Biochemist: The target is a DUF402 domain-containing protein from unclassified Chloroflexota.

Target sequence: MTTITILKLDYKGQETWRYQGKLLKRAPHQIVLEAFFERDEVNVDEMVLRPGDRFIETYFDDRWYNVFEVRDRADDQLKGWYCNIGCPAEFHERTVSYRDLALDLIVFPDGRQTVLDEDEFTSLPLSPQVHDHARNALMELQAMFTNLVSIPNPHTSVNNSRSD

Starting minibinder: VEVSLNELLGGYDPEHRRFTMEAVRHWLRVYGVPFDDDDDDDGNTIVTLTRRQARELTLAVGFQSAPFELYQARRRRQ

The predicted pose of the binder on its target:
């Protein structure tokens, strides 16, 4: 069992906070970690987090986002995904770091998407290149989740809608 | 968003409350959020955070985050 330290950095590269995760998978350009939420129940922008809720965190060193899959402590049911828009992660032997760009996406199991902190993101003094990367990353994530949770039903019903 | 320091602690580990409170104060300083630094109370002080700051601090407490310097200072006081 390998413990990885996650370093969350602000847009200037200064550490804001760090925590520990358990390494689940290491692959080219990708690290998957497991972490647990360990405080009393709280709402985080319409997602309810309870003690013991499981975060499966996927980091990329070649994409401008990460993806946290959030599962309920009691039955391991999917609560949704929390995605940070940020610079590509840097992987070291026992650390993963990334610069957060103050733009996040929450996706719920029913497919609803919520973009967070867009006003703070637009106020950051980012270079045009970084700004464009962040915007493209958000659009990529939104498209990916629209396809992922939009499952066509193979059953066809010709009477599900009448004119009107 | 107005929150008390107790709300930010969120029931986190009562036996280590002082250490967690020190970590919360550290992050409030990093965010530039003013608060009374000399209080020894039960965390009833109210601070005003942006919605993002409140979310970030809640997650930091939830994942038991602490700056390395605070961890080292605590060990030296043993």
């Amino acid at each position: 069992m390998t413990t990885i330290t996650i370093l969350k950095l602000d847009y200037k590269g200064q550490e804001t906070w760090r925590y520990q995760g358990k390494l689940l998978k290491r692959a080219p350009h990708q690290i998957v970690l497991e972490a647990f939420f360990e405080r009393d129940e709280v709402n985080v922008d319409e997602m309810v987090l309870r003690p013991g809720d499981r975060f499966i965190e996927t980091y990329f060193d070649d994409r401008w986002y990460n993806v946290f899959e959030v599962r309920d402590r009691a039955d391991d049911q999917l609560k949704g995904w929390y995605c940070n828009i940020g610079c590509p992660a840097e992987f070291h032997e026992r650390t993963v770091s990334y610069r957060d760009l103050a733009l996040d996406l929450i996706v719920f199991p029913d497919g609803r998407q919520t973009v967070l902190d867009e006003d703070e993101f637009t106020s950051l003094p980012l270079s045009p290149q970084v700004h464009d990367h962040a915007r493209n990353a958000l659009m990529e994530l939104q498209a990916m989740f629209t396809n992922l949770v939009s499952i066509p039903n193979p059953h066809t019903s010709v009477n599900n809608s009448r004119s009107d | 968003v107005e929150v008390s320091l107790n709300e930010l602690l969120g029931g986190y580990d009562p036996e280590h409350r002082r250490f967690t409170m020190e970590a919360v104060r550290h992050w409030l300083r990093v965010y530039g959020v003013p608060f009374d630094d000399d209080d020894d109370d039960d965390g009833n002080t109210i601070v005003t955070l942006t919605r993002r700051q409140a979310r970030e601090l809640t997650l930091a407490v939830g994942f038991q985050s602490a700056p390395f310097e605070l961890y080292q200072a605590r060990r030296r006081r043993q």

Structural biologist: Every structure and binding effect here is a computed prediction, and nothing has been measured.

Biochemist: The first step is Q64S, in the binder's third helix, where Gln64 rests against the target's Glu38. Is it true that this would leave binding unaffected?

Structural biologist: No, predicted binding drops sharply, and the variant has no reliable bound position. Serine may lack the reach that lets glutamine lay its polar side chain along Glu38. The starting design remains the parent.

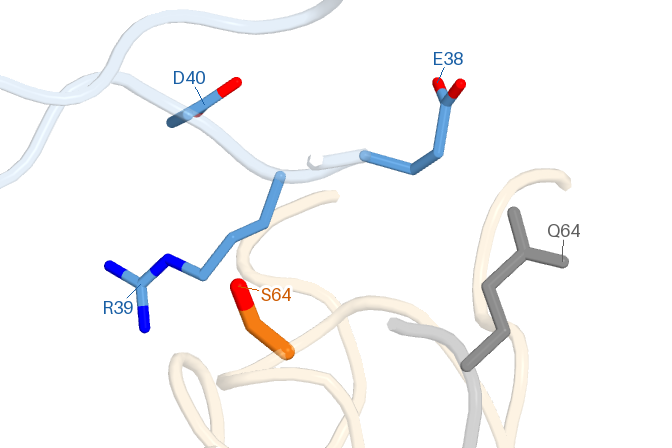
Q64S laid onto the parent's pose near the target's Glu38, Arg39 and Asp40, with the old side chain gray, the new one orange and target residues blue. These views use one predicted model apiece and draw its polar contacts as dashes; the text goes by what most predictions agree on, which may be fewer bonds.

Biochemist: Ala60, in the same helix, sits against the target's Trp17. Is A60G likely to hurt the interaction?

Structural biologist: Yes, it likely hurts a great deal, and the placement becomes uncertain. Glycine removes a methyl group from the indole ring and makes a helix more flexible, which this particular parent may be unable to absorb.

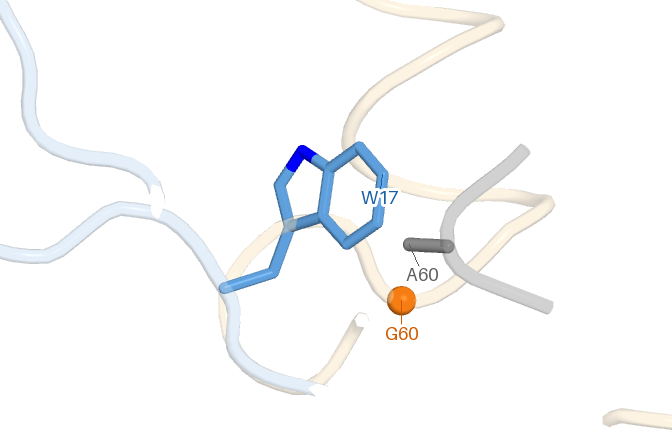
A60G laid onto the parent's pose beside the target's Trp17.

Biochemist: Glu56, also in helix 3, forms a salt bridge with the target's Lys8 and a hydrogen bond with Trp17, though it lies near the like-charged Asp100. What would you expect E56P to do?

Structural biologist: Probably weaken binding severely. No dependable complex emerges. Proline can make neither side-chain interaction and tends to disrupt helices, so the cause could be lost contacts, a distorted backbone or both.

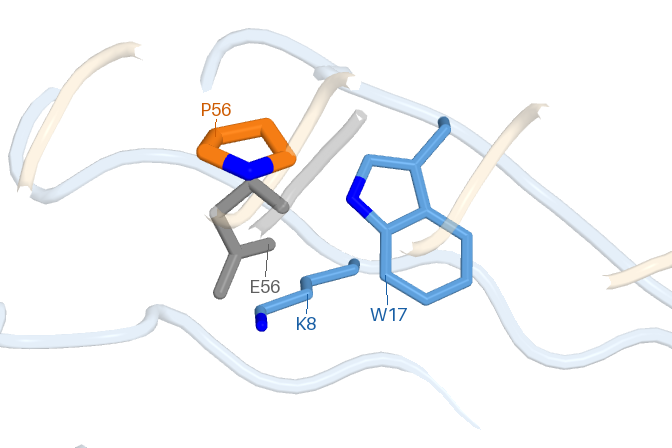
E56P laid onto the parent's pose with the target's Lys8 and Trp17.

Biochemist: The binder's Gly62 makes a backbone-to-backbone hydrogen bond with the target's Glu38, and its Phe63 nestles among Trp17, Tyr19, Ala35, Phe36, Phe37 and Phe55. Would ordering G62D+F63L give me a better binder?

Structural biologist: No, a much worse one is predicted, with no trustworthy docking. Aspartate adds bulk and negative charge where the backbone approaches an acidic loop, while leucine may fill the aromatic pocket less well. The pair doesn't reveal which matters more.

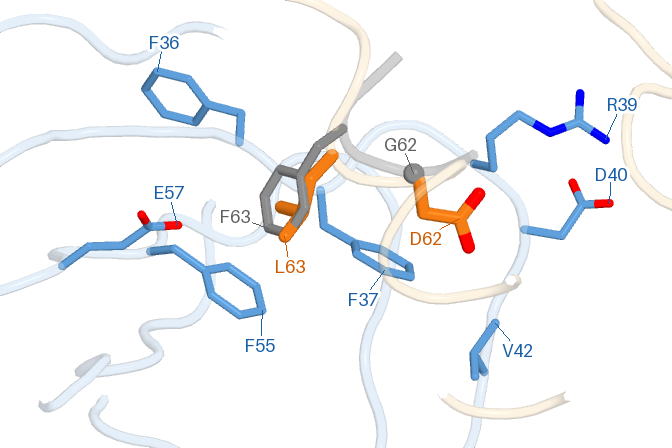
G62D+F63L with the target's Phe36, Phe37, Arg39, Asp40, Val42, Phe55 and Glu57.

Biochemist: Arg55, in helix 3, forms salt bridges with the target's Asp45, Asp104 and Asp117. It also hydrogen-bonds to Tyr82 and lies against that ring, Val44 and Leu116. Weaker or stronger with R55H?

Structural biologist: Much weaker, by prediction, and the binding mode is unresolved. Histidine is shorter and mostly neutral, so it probably cannot stretch past the hydrophobic residues and deliver a positive charge to the aspartates.

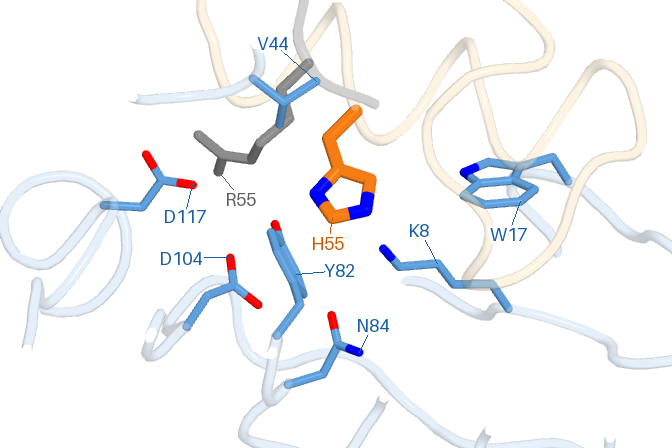
R55H laid onto the parent's pose among the target's Lys8, Trp17, Val44, Tyr82, Asn84, Asp104 and Asp117.

Biochemist: Back to the binder's Gln64 and its contact with the target's Glu38. After Q64L, does it bind more or less avidly?

Structural biologist: Less avidly, the prediction suggests, again without a convincing placement. Leucine restores bulk but has no amide. Taken with serine, that hints that this parent needs both length and polarity here. The parent is still the starting design.

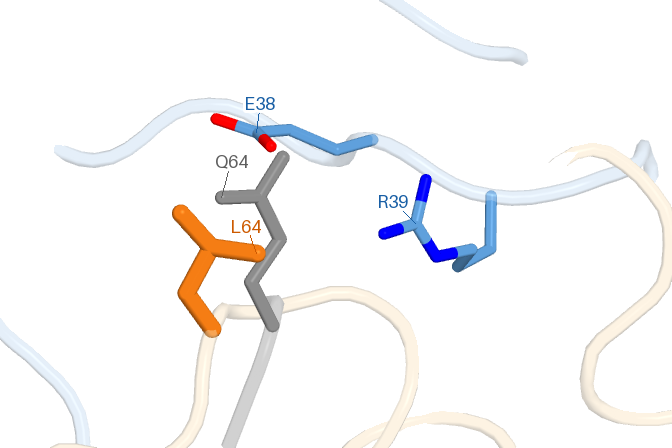
Q64L beside the target's Glu38 and Arg39.

Biochemist: Pro67, further along helix 3, has no consistent contact with the target. Is it true that P67S would leave binding unaffected?

Structural biologist: No, predicted binding rises greatly, and this becomes the parent. Ser67 only grazes the target's Arg18, Tyr19 and Gln20. Elsewhere, though, the binder's Gly11 gains a backbone hydrogen bond to Asp40, and Ala23 and Val24 in helix 2 settle against Trp17. Serine's own contacts hardly explain the gain. Removing proline's backbone constraint may let the whole binder seat better.

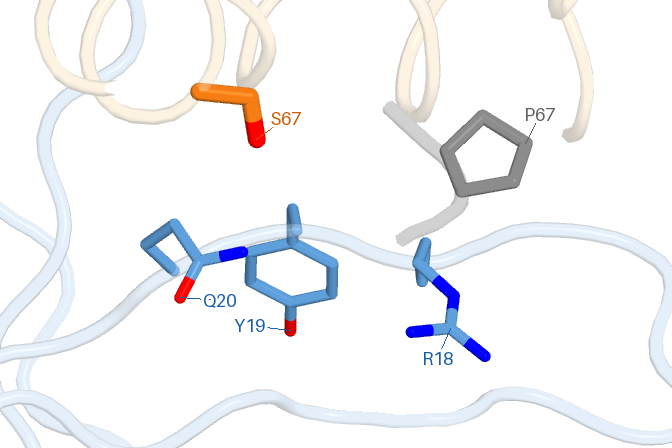
P67S with the old binder laid onto the new pose, beside the target's Arg18, Tyr19 and Gln20.

Biochemist: In this parent, Glu7 in helix 1 just brushes the target's Arg39, and Ala23 lies on Trp17. Is E7D+A23P likely to hurt?

Structural biologist: Yes, it likely hurts badly. Asp7 makes a backbone hydrogen bond to Arg39, Pro23 still touches Trp17, and the binder's Gln64 and Ser65 pick up the target's Gln20. But its Leu8, Gly10 and Gly11 lose their backbone hydrogen bonds to Arg39 and Asp40. Losing that grip on the loop may be the cost, though I can't assign it to either substitution.

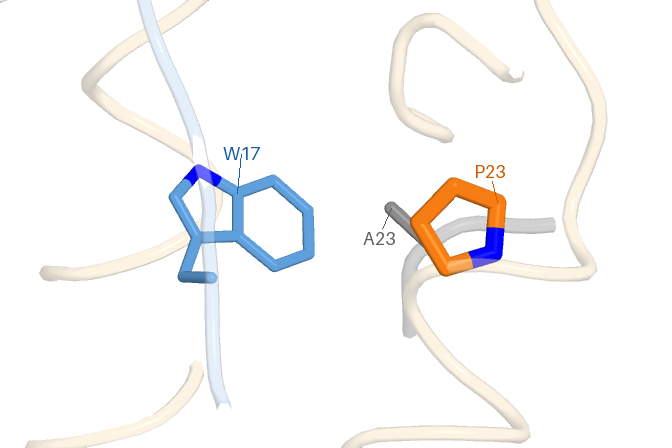
A23P against the target's Trp17.

Biochemist: The binder's loop residue Tyr12 leans on the target's Glu38 and Arg39, and Ser65 in helix 3 also touches Glu38. What would you expect from Y12M+S65R?

Structural biologist: Probably stronger binding, and both substitutions enter the parent. Met12 keeps only the Arg39 contact, while Arg65 lies along Glu38 and forms a salt bridge with it. The binder's Gly10 and Val61 gain contacts with Arg39, and Ser67 hydrogen-bonds to Gln20. In exchange, Gly10 and Gly11 release Asp40, and Arg55 leaves Leu116. The new charge pair is a plausible contributor, but neither substitution is tested alone.

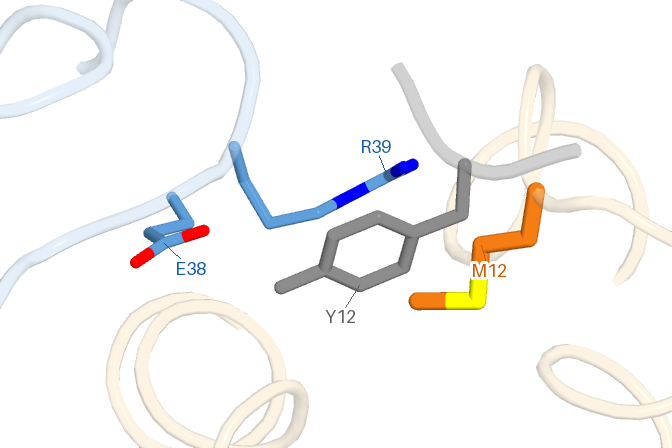
Y12M beside the target's Glu38 and Arg39.

Biochemist: Asp41 sits in an acidic loop of the binder and makes no lasting target contact. Would ordering D41P give me a better binder?

Structural biologist: No, an equivalent one is expected, so the parent stays. Pro41 doesn't engage the target either, and a loop outside the interface can presumably accommodate it. The binder's Arg52 adds a salt bridge to the target's Asp104, without evident benefit.

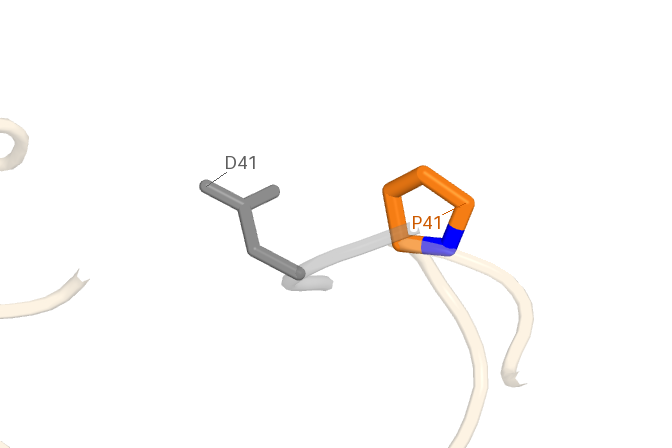
D41P with the old binder laid onto the new pose and no target residue close enough to draw.

Biochemist: Trp27, in helix 2, covers the target's Thr16 and Trp17. Weaker or stronger with W27F?

Structural biologist: Neither, in the prediction, and it isn't kept. Phe27 covers the same residues, suggesting that a smaller aromatic ring suffices. Meanwhile the binder's Arg52 trades the target's Glu120 for Asp104, and Glu56 loses its hydrogen bond to Tyr82 and sits near Asp100 instead of Asp104.

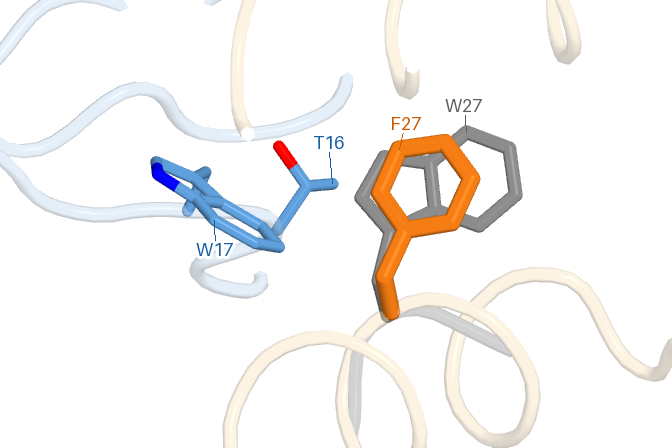
W27F against the target's Thr16 and Trp17.

Biochemist: The binder's Phe63 now fits among the target's Tyr19, Ala35, Phe36, Phe37 and Phe55, and its Ser67 hydrogen-bonds to Gln20. After F63D+S67A, does it bind more or less avidly?

Structural biologist: Far less avidly, it seems, with no credible complex predicted. Burying a carboxylate in a hydrophobic pocket is costly, and alanine has no hydroxyl to offer Gln20. I suspect the pocket, since both variants that replace Phe63 fare badly, but each carries a second substitution.

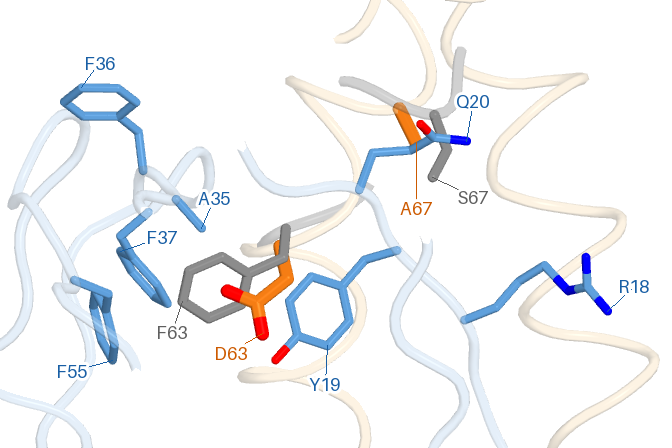
F63D+S67A with the target's Arg18, Tyr19, Gln20, Ala35, Phe36, Phe37 and Phe55.

Biochemist: In the current parent, Ala60 both touches the target's Trp17 and makes a backbone hydrogen bond to it. Is it true that A60G would leave binding unaffected here?

Structural biologist: Yes, predicted binding is essentially unaffected, and the parent stands. Gly60 loses the side-chain contact but keeps the hydrogen bond, and the binder's Leu57 now meets Trp17. Glu56 loses its bond to the target's Tyr82 but also moves away from the like-charged Asp117. The same substitution is very damaging in the starting design, so the methyl group may matter less once other contacts surround Trp17.

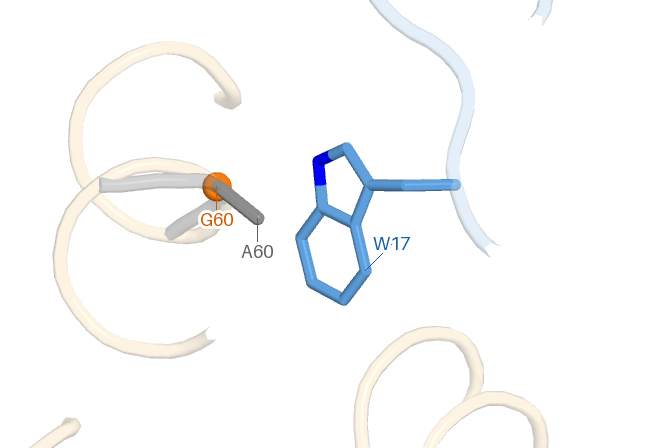
A60G beside the target's Trp17.

Biochemist: Gly32, in the loop after helix 2, has no regular partner on the target. Is G32E likely to hurt?

Structural biologist: No, the interaction probably stays the same, and the parent keeps glycine. Glu32 finds no partner either, which presumably explains the tolerance. The binder's Arg52 swaps the target's Glu120 for Asp104, and Glu56 shifts away from Asp117, to no apparent net effect.

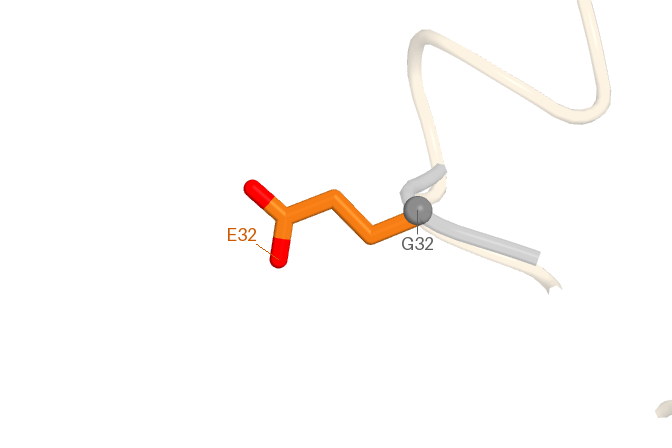
G32E, with no target residue near enough to draw.

Biochemist: Asp39, in the binder's acidic loop, also lacks a persistent target contact. What would you expect D39A to do?

Structural biologist: Probably nothing, and it isn't carried forward. Ala39 likewise stays out of the interface, so this charge seems to contribute little.

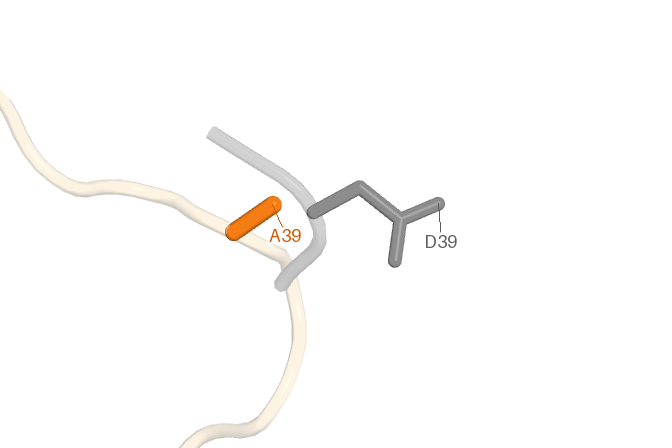
D39A, with no target residue in drawing range.

Biochemist: Which design is best overall?

Structural biologist: The one carrying Y12M+S65R+P67S. It is predicted to bind far better than the starting design, and its interface is modelled with confidence.

Final sequence: VEVSLNELLGGMDPEHRRFTMEAVRHWLRVYGVPFDDDDDDDGNTIVTLTRRQARELTLAVGFQRASFELYQARRRRQ

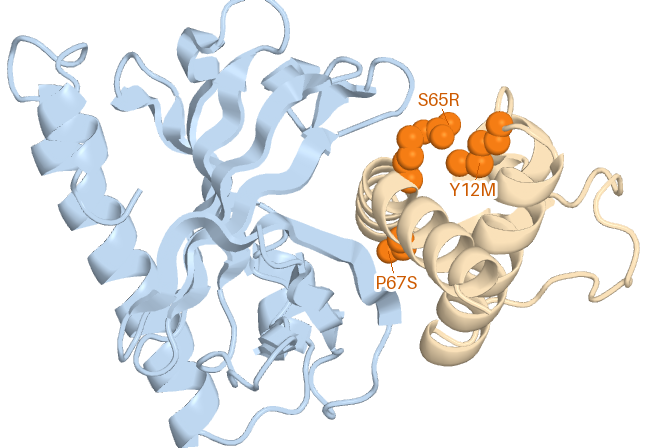
The whole final complex, with the target pale blue, the binder pale orange and the side chains that differ from the start as orange spheres.

Biochemist: What does this target want from a binder?

Structural biologist: The predictions favor an interface built on helix 3. That means a long, positive side chain at 55 for the target's Asp104 and Asp117, with Arg52 meeting the same acidic patch, and glutamate at 56 for Lys8. Phenylalanine at 63 suits the aromatic pocket and glycine at 62 the close approach to Glu38, although neither is tested alone. Glutamine is preferred at 64, at least in the starting design, and serine over proline at 67. Arginine at 65 with methionine at 12 is favored as a pair.

Around that helix, the models favor covering the target's Trp17 with Ala23, Val24, Ala60 and an aromatic ring at 27, while the binder's backbone at 8 and 10 holds Arg39. They disfavor proline at 56 and histidine at 55, as well as the pairs that replace Phe63 or put aspartate at 7 with proline at 23. Glycine at 60 is tolerated only in the improved parent, and the substitutions tried at loop positions 32, 39 and 41 make little predicted difference.